User: A tryptophan flanked by glutamates marks a largely helical site on a DNA-binding protein from Thermosphaera aggregans. How does an antibody Fv meet it?

Target: MEKDIEKLKKEIISLIDESTLPVIKEAFYSNPDVEAVMEKLYEQWESNNHAGIPLDYATYEELLLLHKVAKKVVNSPHEELSRSRMRRAMGLPEKTEEKKSGWKRLFKKA

Starting Fv: VH: QVQLVESGGGLVKPGGSLRLSCVSSGFTISKNYMSWVRQAPGGGLEWVANINGAGDNKYYVDSVKGRFTSSRDNTKNSLFLQLNSLRAEDTGIYYCTRITLTFSNWGQGTLVTVSS VL: DVVLTQSPLSLPVILGQPASISCRSSQSLTLGGFSFGFNWFQQRPGQSPRRLIYKASHRASGVPERFSGSGSGTDFTLEISRVEAEDVGIYYCMQRLHLPYTFGQGTKVEIK

Advisor: Light Leu97 rests on that tryptophan, the target's Trp45, while light Phe34 and Phe36 cover target Met38. Every structure and outcome here is computed, and none is measured. Numbering runs sequentially along each chain. Antibody residues are marked heavy or light, and the rest are the target's. Each step is compared with the reference, the best design so far.

User: Would heavy Asn57→Ser with heavy Leu101→Ile make the binder better?

Advisor: Probably not; it looks unchanged. In CDR-H2, heavy Ser57 still hydrogen-bonds to Asn49 but loses the Asn48 backbone. In CDR-H3, heavy Ile101 keeps Glu39 and Glu43 and adds Tyr42. The start remains the reference.

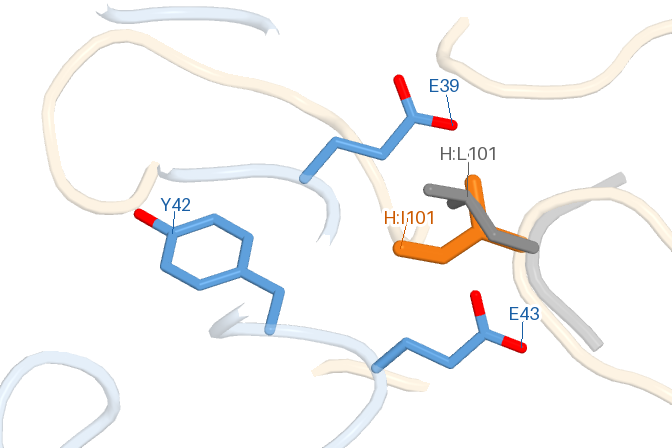
Heavy Leu101→Ile beside Glu39, Tyr42 and Glu43, with the old side chain gray, the new orange and the target blue. Dashes in these pictures mark polar contacts in a single prediction; the text counts only contacts that most of the models share.

User: Is the variant with light Leu97→Ile and light Tyr101→Phe expected to bind worse?

Advisor: Yes, worse, and it cannot be placed reliably. In CDR-L3, light Leu97 lies on Trp45 and light Tyr101 hydrogen-bonds to Glu46 and His50. Phenylalanine lacks the hydroxyl for those bonds, a plausible cost, though isoleucine's branching could also matter.

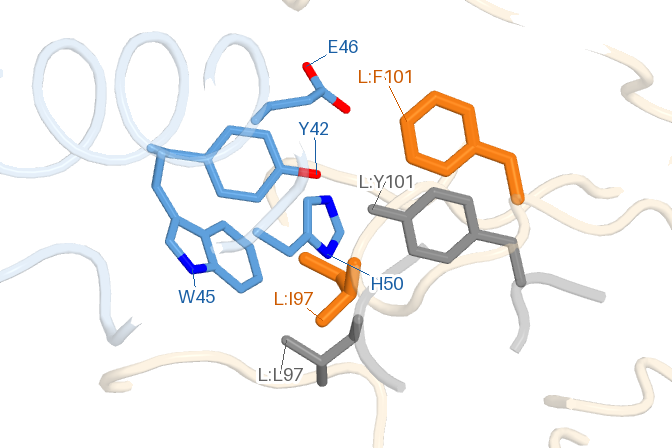
Light Leu97→Ile and Tyr101→Phe near Tyr42, Trp45, Glu46 and His50.

User: Choose one label for heavy Tyr33→Trp with light Phe34→Leu: beneficial, detrimental, or neutral.

Advisor: Strongly detrimental in the prediction, with no dependable pose. Heavy Tyr33, in CDR-H1, hydrogen-bonds to Asn49, while light Phe34, in CDR-L1, covers Tyr29, Glu35 and Met38. Losing either the hydroxyl or the flat ring could be responsible.

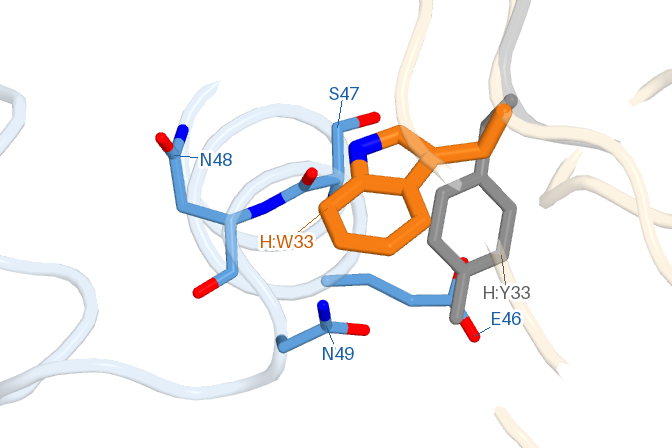
Heavy Tyr33→Trp laid onto the earlier pose, by Glu46, Ser47, Asn48 and Asn49.

User: Would light Gly32→Arg with light Tyr101→Arg improve it?

Advisor: Probably, yes. Glycine only grazes Tyr29, whereas light Arg32 hydrogen-bonds to it and forms a salt bridge with Asp17. Light Arg101 trades tyrosine's hydrogen bonds for a salt bridge with Glu46, and the pose shifts. Positive charge plausibly suits this acidic surface. Both swaps enter the reference.

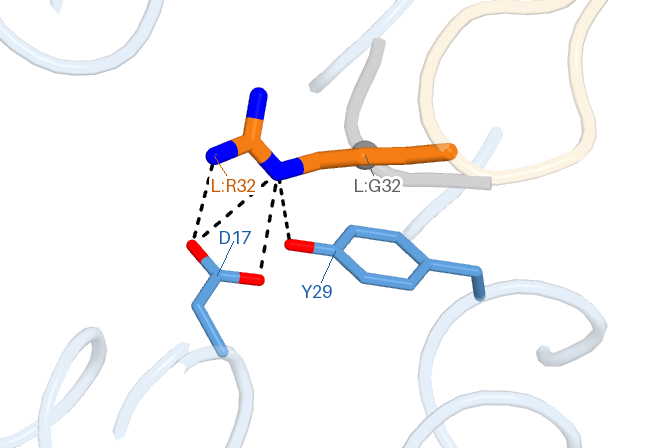
Light Gly32→Arg beside Asp17 and Tyr29.

User: Is heavy Tyr33→Trp with light Arg32→Tyr predicted to weaken binding?

Advisor: Yes. Light Tyr32 reaches Met38 and Pro54 but gives up the salt bridge and hydrogen bond. Heavy Trp33 retains only Ser47, and heavy Asn57 loses hydrogen bonds as the pose moves. Extra packing apparently cannot replace these polar links.

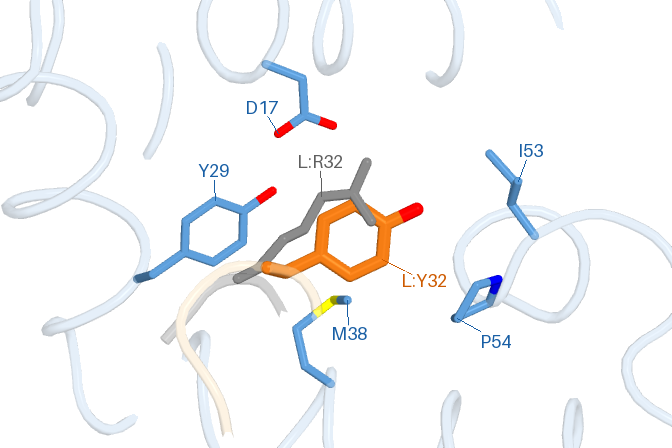
Light Arg32→Tyr among Asp17, Tyr29, Met38, Ile53 and Pro54.

User: Which label fits heavy Tyr33→Phe with heavy Leu101→Gln?

Advisor: Detrimental, as modelled. Heavy Gln101 gains a hydrogen bond to Glu39, but heavy Phe33 loses Glu46 and Asn49 in a shifted pose. Like tryptophan, it lacks the hydroxyl, which suggests that group matters, although neither swap is tested alone.

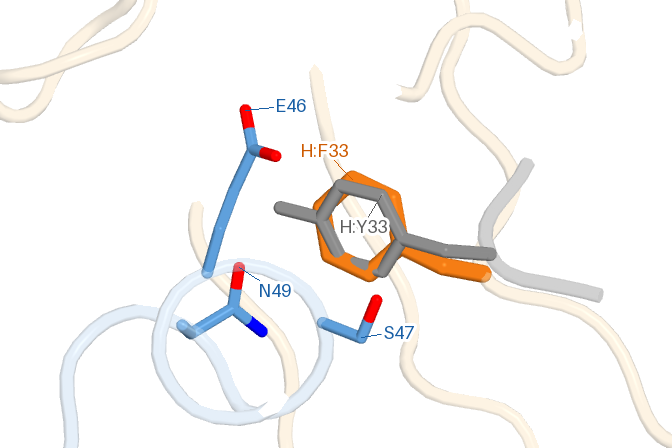
Heavy Tyr33→Phe near Glu46, Ser47 and Asn49.

User: Would light Leu31→Phe with light Phe34→Tyr help?

Advisor: Probably, yes. Leucine hardly reaches Tyr42 and Pro54, while light Phe31 settles against both and Met38, a good setting for a broad nonpolar ring. Light Tyr34 keeps its packing and adds a hydrogen bond to the Tyr29 backbone. The pose adjusts, and both swaps join the reference.

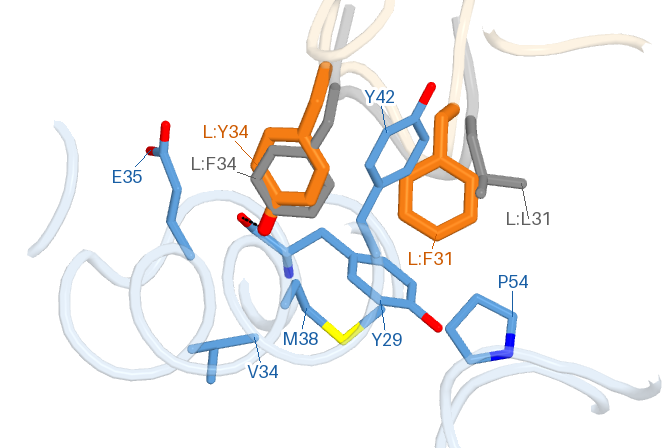
Light Phe34→Tyr and Leu31→Phe with Tyr29, Val34, Glu35, Met38, Tyr42 and Pro54.

User: Should heavy Asn57→Leu with light Tyr34→Trp bind worse?

Advisor: Yes, worse in the model. Heavy Leu57 merely touches Asn48, abandoning the hydrogen bonds to it and Asn49. Light Trp34 adds Val34 but loses the bond to Tyr29. Both sites probably prefer a well-placed polar group to added nonpolar surface.

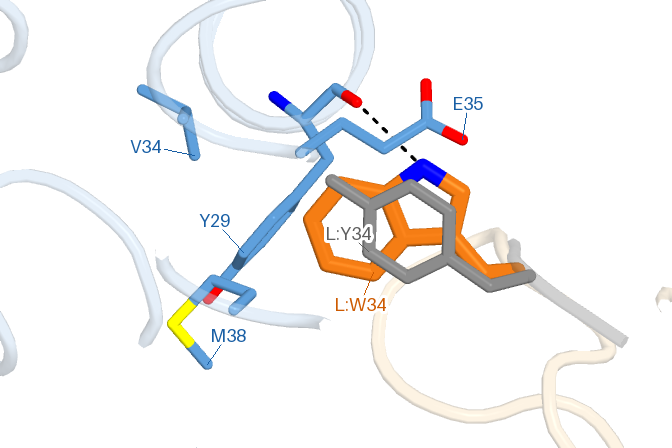
Light Tyr34→Trp against Tyr29, Val34, Glu35 and Met38.

User: How would you label light Phe31→Trp with light Arg101→Lys?

Advisor: Neutral, by prediction. Although the pose moves, light Trp31 covers the same patch and light Lys101 keeps the Glu46 salt bridge. Ring and charge both survive, which may be enough. The reference stands.

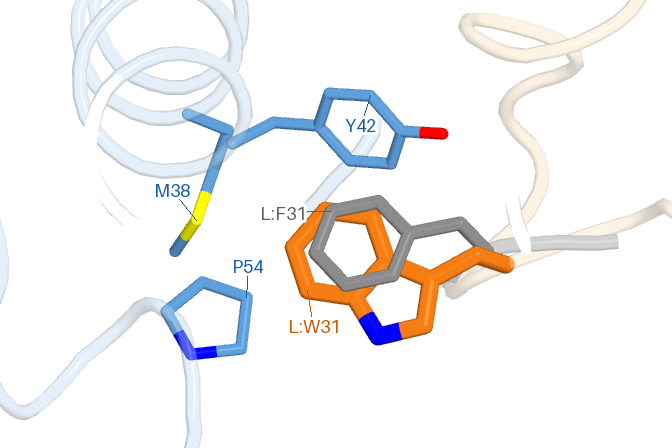
Light Phe31→Trp by Met38, Tyr42 and Pro54, with the old binder laid onto the new pose.

User: Would light Arg32→Val with light Leu99→Ile make it better?

Advisor: Probably not; it looks worse. Light Ile99, in CDR-L3, still lies against Asn49 and His50. Light Val32 touches Tyr29 but cannot hydrogen-bond to it or pair with Asp17, making it the likelier cause.

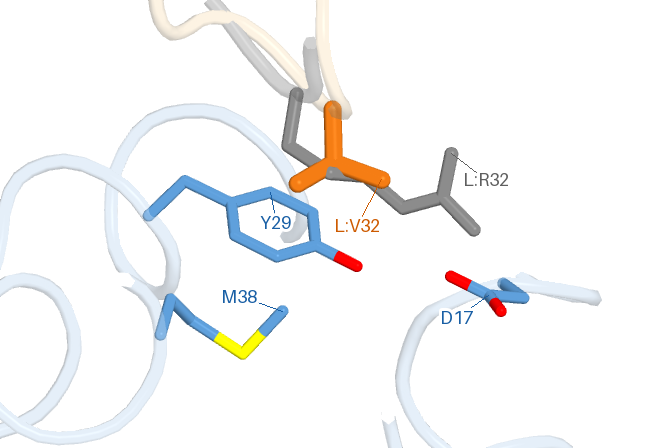
Light Arg32→Val near Asp17, Tyr29 and Met38.

User: Is heavy Leu101→Lys with light Arg32→Pro expected to bind worse?

Advisor: Yes, worse. Heavy Lys101 gains a salt bridge with Glu39, but light Pro32 loses the one with Asp17. The pose shifts, and heavy Thr100 and Thr102 lose their hydrogen bonds to Glu43. Salt bridges here seem not to be interchangeable.

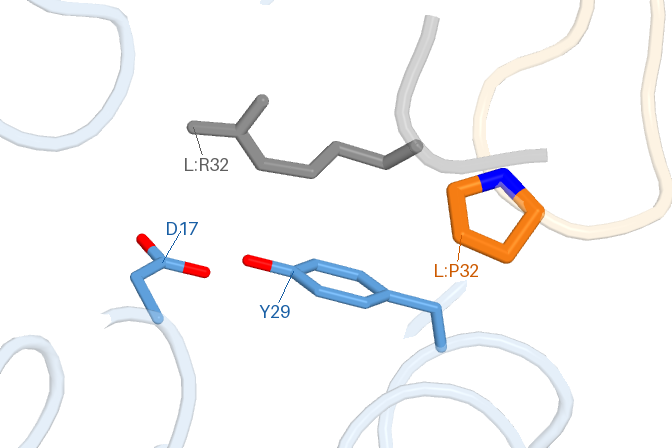
Light Arg32→Pro beside Asp17 and Tyr29.

User: Choose a label for heavy Thr100→Val with heavy Phe103→Leu.

Advisor: Neutral, as computed. In CDR-H3, heavy Val100 still touches Glu43 without threonine's hydrogen bond, and heavy Leu103 loses what was only a glancing contact. That bond seems dispensable. Neither swap is kept.

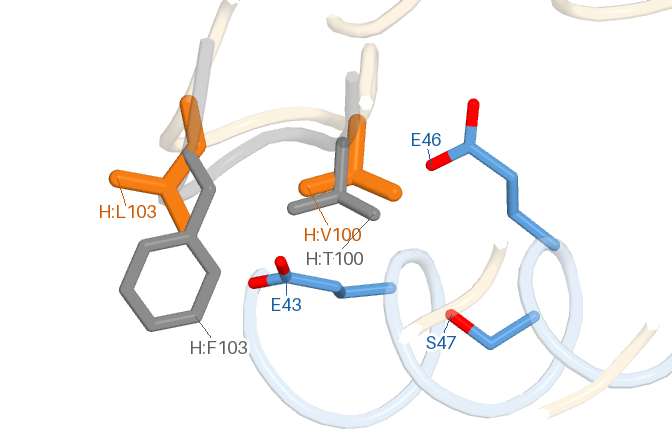
Heavy Thr100→Val and Phe103→Leu near Glu43, Glu46 and Ser47.

User: Would light Phe31→Tyr with light Arg101→Lys be an improvement?

Advisor: Probably not; it looks unchanged. Light Tyr31 holds Met38 and Pro54 but leaves Tyr42, and light Lys101 again pairs with Glu46. The added hydroxyl finds no partner, and the reference stays.

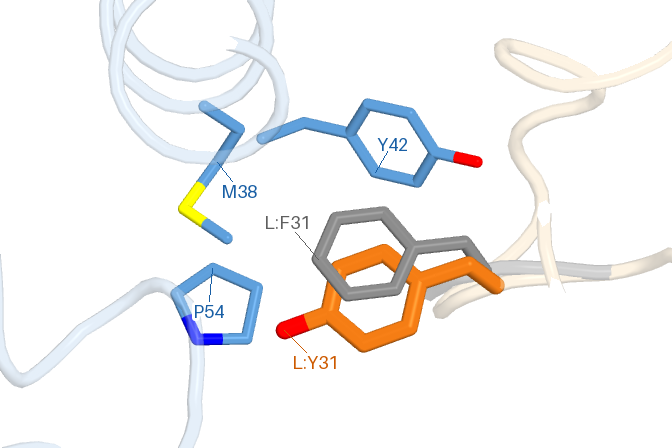
Light Phe31→Tyr by Met38, Tyr42 and Pro54, with the old binder laid onto the new pose.

User: Is heavy Asn57→Ser with light Arg96→Thr predicted to bind worse?

Advisor: No, better. In CDR-L3, light Thr96 replaces a salt bridge to Glu46 with hydrogen bonds to Tyr42, Glu46 and, through backbone, His50. Heavy Ser57 keeps Asn49 while heavy Asn52 takes over Asn48. With light Arg101 already pairing with Glu46, a small polar residue may fit better than another arginine, though the credit cannot be divided. Both swaps enter the reference.

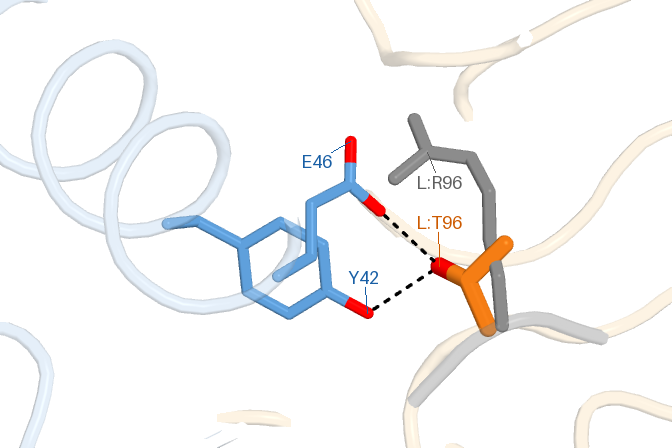
Light Arg96→Thr by Tyr42 and Glu46, with the old binder laid onto the new pose.

User: What label goes to light Phe36→Ile with light Leu97→Gln?

Advisor: Strongly detrimental in the model, and the pose becomes uncertain. Light Phe36, in CDR-L1, spans Glu35, Met38, Glu39 and Tyr42, and light Leu97 covers Tyr42 and Trp45. Shrinking one and making the other polar probably undermines the central packing.

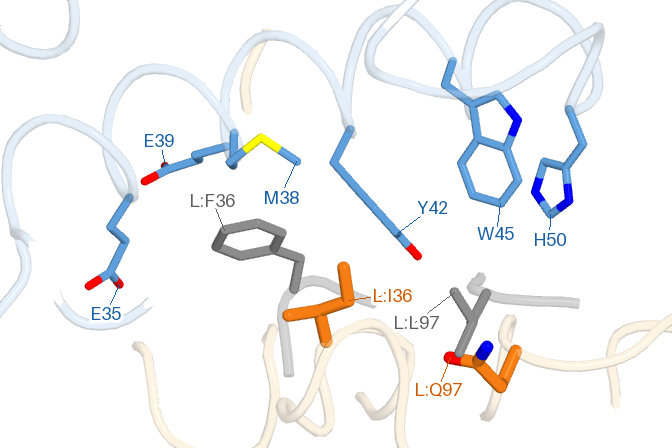
Light Phe36→Ile and Leu97→Gln laid onto the earlier pose, with Glu35, Met38, Glu39, Tyr42, Trp45 and His50.

User: Which design is best overall?

Advisor: The one carrying heavy Ser57 and light Phe31, Arg32, Tyr34, Thr96 and Arg101. It is predicted to be far better than the start, with a confidently modelled interface.

Final Fv: VH: QVQLVESGGGLVKPGGSLRLSCVSSGFTISKNYMSWVRQAPGGGLEWVANINGAGDSKYYVDSVKGRFTSSRDNTKNSLFLQLNSLRAEDTGIYYCTRITLTFSNWGQGTLVTVSS VL: DVVLTQSPLSLPVILGQPASISCRSSQSLTFRGYSFGFNWFQQRPGQSPRRLIYKASHRASGVPERFSGSGSGTDFTLEISRVEAEDVGIYYCMQTLHLPRTFGQGTKVEIK

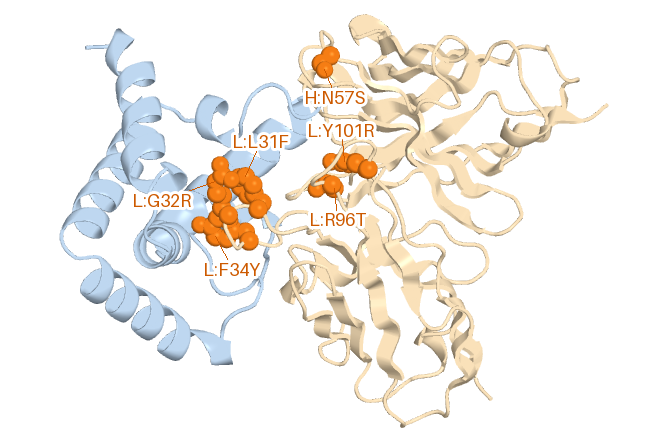
The final complex, target pale blue and binder pale orange, with side chains that differ from the start as orange spheres.

User: What does this target want from a binder?

Advisor: The predictions favor aromatic rings at light 31, 34 and 36 around Met38, with tyrosine at light 34 and leucine at light 97 against Trp45. They favor light Arg32 facing Asp17, and arginine or lysine at light 101 facing Glu46. Hydrogen-bonding side chains complete the interface: light Thr96 by Tyr42 and Glu46, and heavy Tyr33 and Ser57 at Asn49.

Swaps always come in pairs here, so single-position lessons are inferences. Still, the predictions argue against removing the charge at light 32, losing the heavy Tyr33 hydroxyl, putting leucine at heavy 57, or replacing light Leu97 or the rings at light 34 and 36.